# Mutating a Minibinder Against a Trebonia NUDIX Protein

A tryptophan on a strand is the most distinctive residue of this site on a NUDIX domain-containing protein from Trebonia. The site also includes proline-rich loops, an aspartate and an arginine.

Target sequence: MAEPEYPERLAGRVIAIDPAGRVLLFFYDDMPPKGRHWSTPGGGAEDGEDSHTAARRELLEETGWADVPVPPREVHAESNVQWANLRGTPTLCLQHDHYFVGRVPEEERPLGAVAAMHVSDGIADHRWWTLEELDATTEDVYPRGLPDLLRRL

The starting design was a 69-residue minibinder that faced the site with two helices.

Starting sequence: SGMSPAQKILMIKMSLEALAQLLKDLKDLLEDIADNGGDDDDRDRHRKDLERIIKYMAMLIGIIAEALA

Folding the sequences together gives this model.
């Protein structure tokens, strides 16, 4: 009997980098297996949306920044089994995250009025991380290998 | 639209694995209470951790029940 496959979910994400090389990450407290972790701005593509369009839309929604360019060049992709809220139903999915870069003009640029969106999306906190902090942390951070990825950008 | 029977079985299996992890977290919390309980900060942290574990266990039980219906 063939193994069942997870429903697949396309997602777009933005590695948002400030002039000092810090990266914006959001804190989530999810059900296992992902649990408590930090991740870039982003989320699932809507019907008909490609991953780059989803990344730009999610960046706006989750930061309030309407003016940060996100070129369509994908710099990383990875897949994880994780919970997603599909049409109001928690569903375990194989999520394909596609990563793009957004360079912000200000150091540690403040977020806009996004508190309600953060509550809705389960974002409990945010932080600008230095490369040194990313190298040293024992917390779960996505994408995996983010320090090495940043060195290649 | 709806999940296949095979997809339902997979969701139940993965939900049971998540429940098993939460039970381990609860055991670890009880050990932490035994080792570090006593001041207001420890009691607040322990209460928040317990509430989180109970919330997720209830959600997973609901997911399993829905898949079995």
């Amino acid at each position: 009997m063939a193994e069942p496959e997870y429903p697949e979910r396309l997602a777009g994400r933005v590695i948002a980098i400030d002039p000092a090389g810090r990266v914006l990450l959001f804190f989530y407290d999810d059900m296992p297996p992902k649990g408590r972790h930090w991740s870039t701005p982003g989320g699932g593509a809507e019907d008909g949306e490609d991953s780059h369009t989803a990344a730009r839309r999610e960046l706006l929604e989750e930061t309030g920044w309407a003016d940060v360019p996100v070129p369509p060049r994908e710099v990383h992709a990875e897949s994880n089994v994780q919970w997603a809220n599909l049409r109001g139903t928690p569903t375990l999915c194989l999520q394909h995250d596609h990563y793009f870069v957004g360079r912000v003009p200000e150091e540690e640029r403040p977020l806009g009025a996004v508190a309600a969106m953060h509550v809705s999306d389960g974002i409990a906190d945010h932080r600008w991380w230095t490369l040194e902090e990313l190298d040293a942390t024992t917390e779960d951070v996505y994408p995996r290998g983010l320090p090495d990825l940043l060195r290649r950008l | 639209s709806g999940m296949s029977p095979a997809q339902k079985i997979l969701m139940i299996k993965m939900s049971l694995e998540a429940l098993a992890q939460l039970l381990k977290d609860l055991k670890d919390l009880l050990e932490d209470i035994a080792d570090n309980g006593g001041d207001d900060d420890d009691r607040d942290r322990h209460r928040k951790d317990l509430e989180r574990i109970i919330k997720y266990m209830a959600m997973l039980i609901g997911i399993i029940a829905e898949a079995l219906a």

Every structure and binding verdict here was a prediction from a modeled interface, not a measurement. Each variant was built on the best design so far, called the incumbent, and compared with it.

## L10A

In the binder's first helix, L10 lay against target P4 and Y6. When L10A was compared with the starting design, its predicted binding was judged better, and it became the incumbent.

A10 touched target E5 and Y6. Nearby, binder M3 met target P7, while binder S4 and Q7 gained hydrogen bonds to target E3 and the P4 backbone, respectively. Binder Q21 lost contact with target P32. The smaller side chain probably let the target's N-terminal segment settle closer.

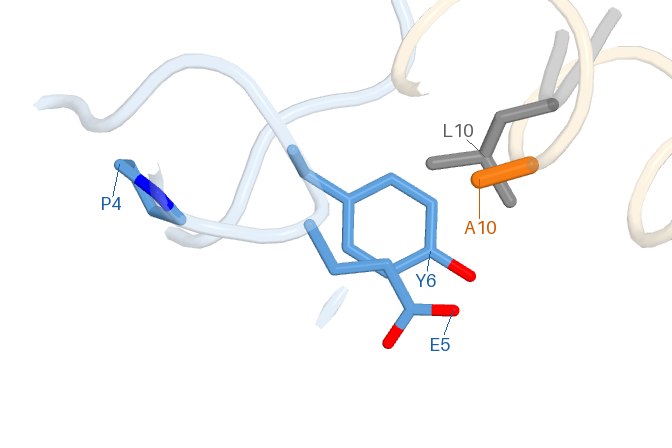
L10A beside target P4, E5 and Y6, with the old side chain gray, the new one orange and target residues blue. Dashes in these pictures mark polar contacts in a single prediction; the text goes by what most predictions agree on, which may be fewer bonds.

## M14H

Binder M14, a turn further along, rested on target L92. In a word, the prediction for M14H was worse, so methionine stayed.

H14 still reached L92 and hydrogen-bonded to target Y6, but binder A10 lost target E5. The new bond may not have repaid the cost of putting a polar ring in place of a flexible, nonpolar chain.

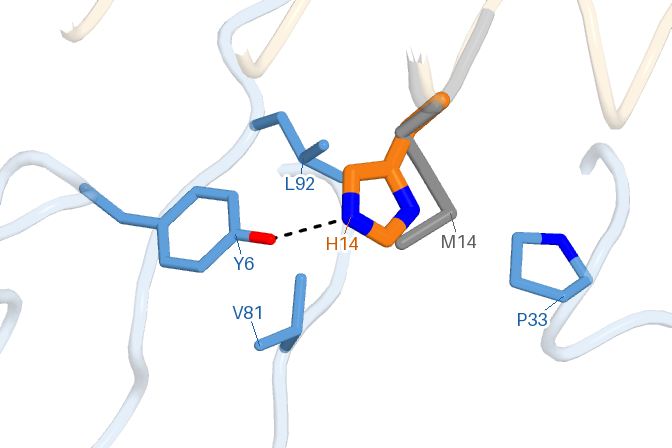
M14H with target Y6, P33, V81 and L92.

## A10V

Binder A10 contacted target E5 and Y6. Following A10V, predicted affinity decreased relative to the incumbent, and alanine was kept.

V10 touched the same residues. Binder Q21 regained target P32, but binder Q7 and M11 lost target Y6 and W83, respectively. With both leucine and valine behind alanine, this position seemed to have little room.

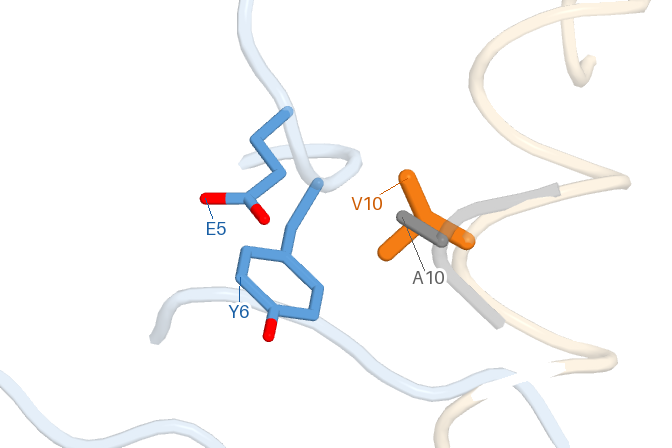
A10V next to target E5 and Y6.

## S15N

Binder S15, in the first helix, only grazed target W83. The S15N variant was predicted to perform far worse than the incumbent and was dropped.

It gave no reliable model of the complex, so there were no new contacts to read. A larger polar group may have been hard to fit beside the tryptophan.

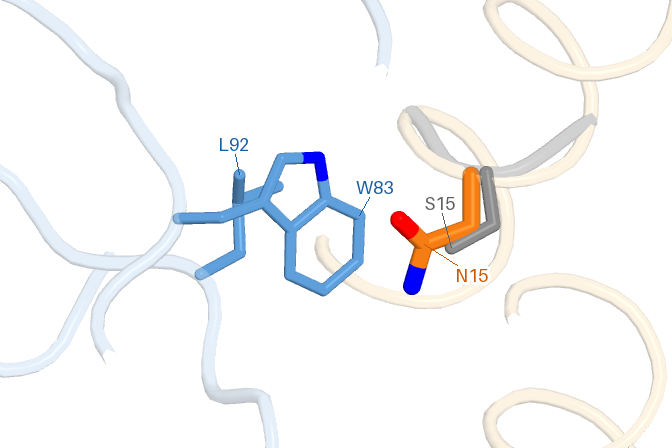
S15N laid onto the incumbent's pose, with target W83 and L92.

## M59Y

In the second helix, binder M59 leaned on target M31. Modeled binding was greatly diminished by M59Y, and the incumbent stood.

The variant could not be placed with confidence. A rigid ring was perhaps less able than methionine to mold itself to the target's loop.

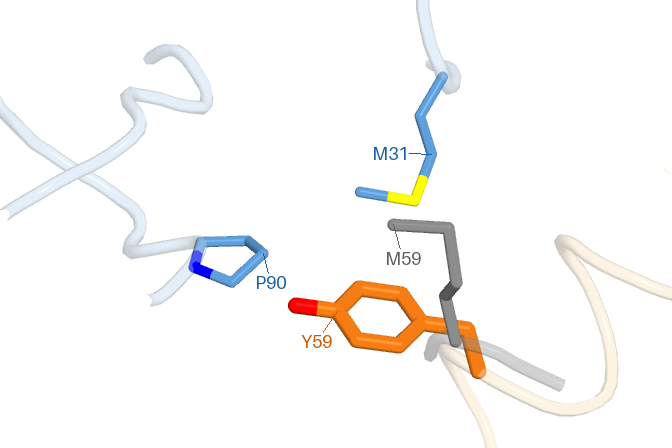
M59Y near target M31 and P90.

## M11R

Binder M11 reached from the first helix to target W83 and L92. With M11R, predicted binding worsened sharply, and the mutation was discarded.

No dependable pose emerged. A likely cause was the cost of burying a charge against nonpolar side chains.

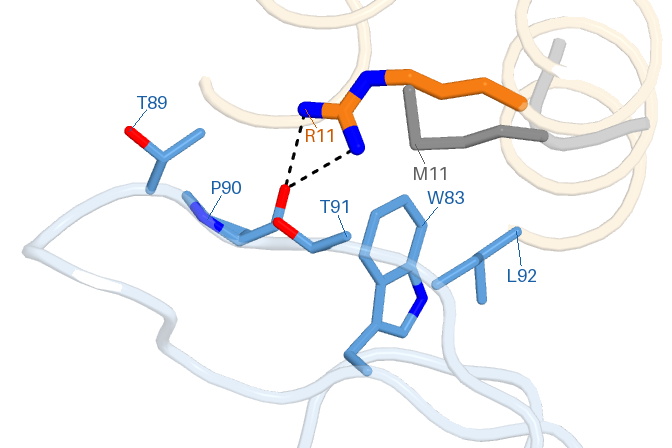
M11R with target W83, T89, P90, T91 and L92.

## L22F+Y56I

Binder L22 touched target P32, while binder Y56 lay along target D30 and M31 and hydrogen-bonded to the D29 backbone. Set against the incumbent, L22F+Y56I was judged far worse in predicted binding, and neither mutation was kept.

Its position on the target was uncertain. Isoleucine lacks tyrosine's hydrogen-bonding hydroxyl, and phenylalanine may have crowded the proline, but the two effects could not be separated.

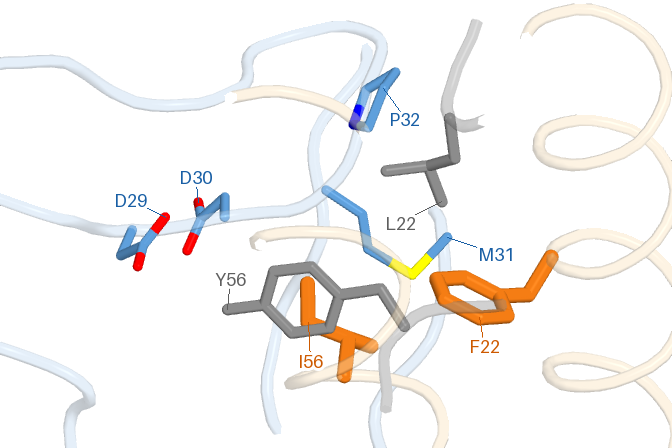
L22F+Y56I along target D29, D30, M31 and P32.

## R52Y+Y56V

Binder R52 formed a salt bridge with target D29 and sat against the like-charged target R36. A turn away, binder Y56 held the target's D29 to M31 stretch. Summed up briefly, the prediction for R52Y+Y56V was far worse, and the incumbent remained.

No trustworthy complex resulted. Giving up both a salt bridge and a hydrogen bond at target D29 could explain this, though either mutation might have been enough.

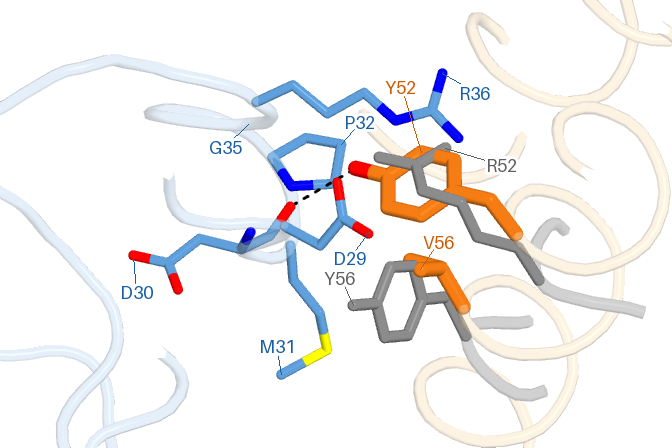
R52Y+Y56V with target D29, D30, M31 and R36.

## L60M

Binder L60, in the second helix, contacted both target M31 and W83. Computed affinity fell steeply after L60M, so leucine was retained.

The model gave no firm pose, and the earlier contacts did not explain so large a loss from so mild a mutation. Leucine's branched shape may have mattered.

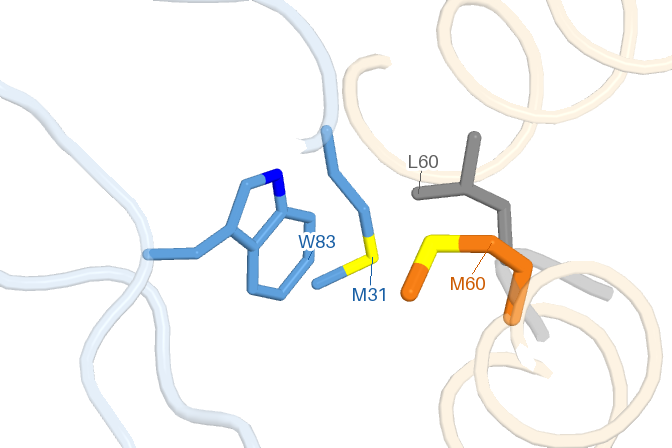
L60M beside target M31 and W83.

## M3F

Binder M3, in the loop before the first helix, touched target P7. The M3F variant was expected to perform far worse than the incumbent and was set aside.

Its bound arrangement was unresolved, and that peripheral contact offered no clear reason why.

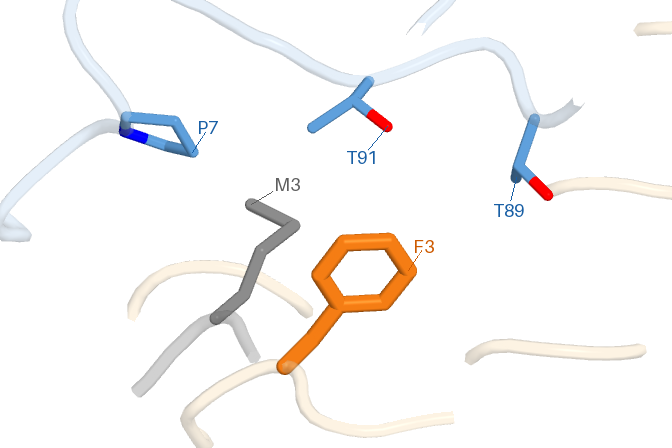
M3F near target P7, T89 and T91.

## Q7N

Early in the first helix, binder Q7 lay against target E3, Y6 and P7, with hydrogen bonds to E3 and the P4 backbone. Predicted binding was severely diminished by Q7N, which was not kept.

No convincing pose was found. Asparagine carries the same amide on a chain one carbon shorter, which may have left those partners out of reach.

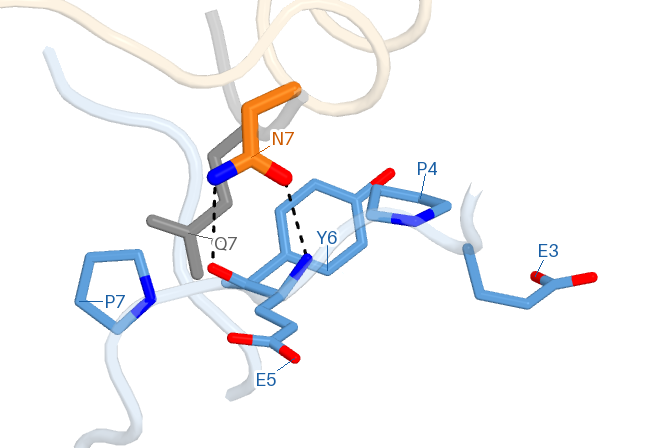
Q7N with target E3, P4, E5, Y6 and P7.

## A18G

Binder A18, in the first helix, sat against target P32. With A18G, predicted binding improved greatly, and L10A+A18G became the incumbent.

G18 only brushed target P32 and P33. Binder A6 gained target M1 and P4, and the hydrogen bond from binder Q7 moved from the backbone of target P4 to that of E5. Binder M3 and S4 lost their links to target P7 and E3. Glycine usually costs helix stability, so removing the methyl group plausibly repaid that cost with a closer fit against the prolines.

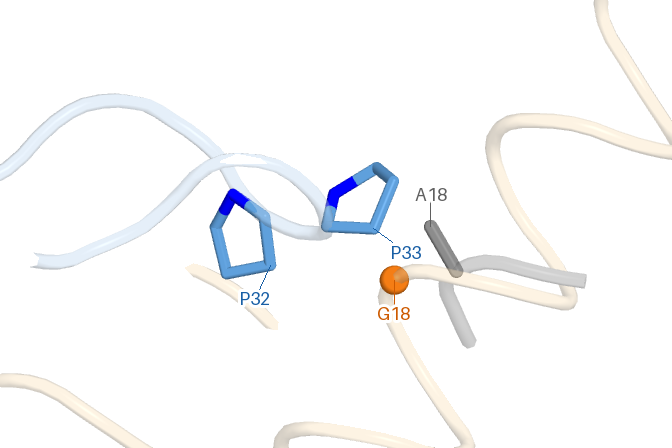
A18G facing target P32 and P33.

## L60W

Binder L60 still bridged target M31 and W83. Weighed against the new incumbent, L60W was judged far worse in modeled binding and was rejected.

It could not be reliably positioned, perhaps because the indole was too bulky. Together with L60M, this suggested that the position depended on shape as well as hydrophobicity.

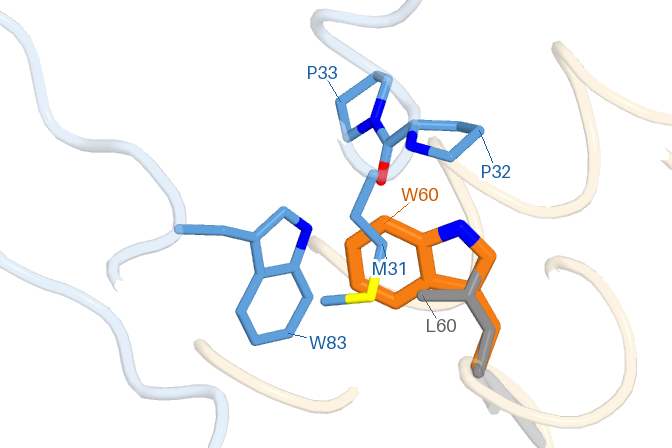
L60W laid onto the incumbent's pose, with target M31, P32, P33 and W83.

## E17D

Binder E17, in the first helix, touched target P33. In a word, the predicted effect of E17D was neutral, and the incumbent stayed.

D17 kept both the proline contact and the negative charge, so the shorter reach apparently mattered little.

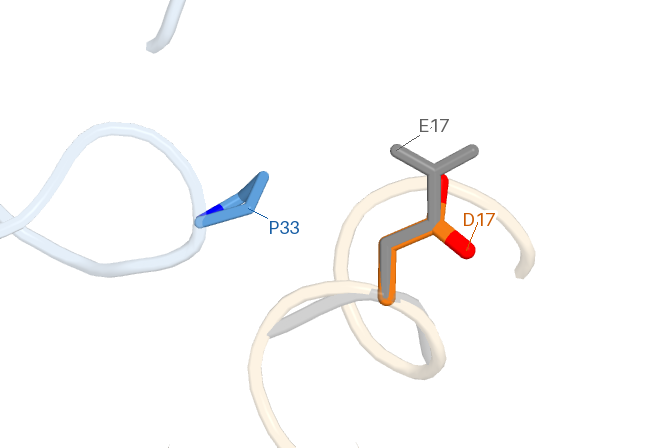
E17D beside target P33.

## Q7F+I63K

Binder Q7 now touched target P4 and hydrogen-bonded to the E5 backbone. Binder I63, in the second helix, contacted target M31, W83 and P90. Predicted affinity increased following Q7F+I63K, and both mutations joined the incumbent.

F7 nestled among target P4, Y6, P7 and L92. K63 gave up target M31, kept W83 and P90, and hydrogen-bonded to the P90 backbone. Binder L60 gained target P32, while binder A6 and I9 lost target M1 and binder M11 lost target T91. Aromatic rings pack well on prolines, and lysine offers a nonpolar stem with a hydrogen-bonding tip, so either mutation or both may have helped.

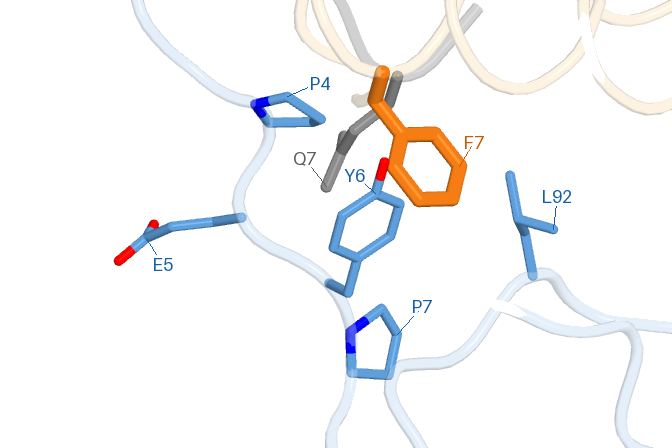
Q7F among target P4, E5, Y6, P7 and L92.

## E17Y+Y56R

Binder E17 rested on target P33, and binder Y56 spanned target D29 through P32, still bonded to the D29 backbone. The E17Y+Y56R variant was predicted to perform far worse than the incumbent and was not carried forward.

No credible complex was obtained. Arginine may have sacrificed the ring's packing and added positive charge near target R36, although a contribution from E17Y could not be excluded.

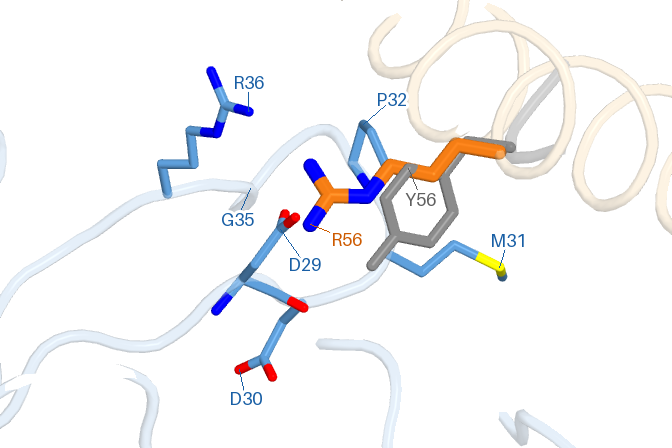
Y56R laid onto the incumbent's pose, with target D29, D30, M31, P32 and R36.

## The best design and what the target favored

The best design was L10A+A18G+Q7F+I63K. Its interface was modeled with confidence, and its predicted binding was far better than that of the start.

Final sequence: SGMSPAFKIAMIKMSLEGLAQLLKDLKDLLEDIADNGGDDDDRDRHRKDLERIIKYMAMLIGKIAEALA

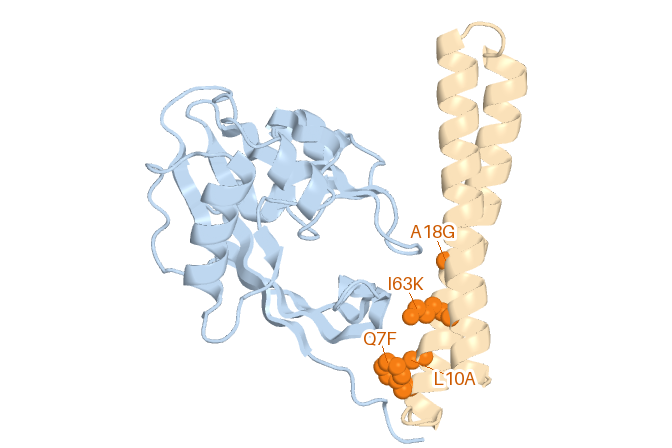
The final complex, with the target pale blue, the binder pale orange and the side chains changed by Q7F+L10A+A18G+I63K as orange spheres.

On the binder's first helix, the predictions favored small residues facing the target's loops: alanine at position 10, against target Y6, and glycine at 18, by target P32 and P33. They also favored serine over asparagine at 15, and methionines at 11 and 14 on the nonpolar patch around target W83 and L92.

On the second helix, they favored leucine at 60 and methionine at 59, both against target M31. Binder F7 and K63 were favored as a pair, with the ring against target P4, Y6 and P7 and the amine at the backbone of target P90. Binder D49 and R52 formed salt bridges with target R36 and D29, respectively, and binder Y56 lined the adjoining loop. None of these was tested alone, though every variant lacking Y56 was predicted to bind far worse.

The predictions argued against extra bulk at binder positions 3, 10, 15, 59 and 60, against charge or a polar ring on the nonpolar patch, and against assuming that a conservative mutation such as L60M or Q7N would be harmless.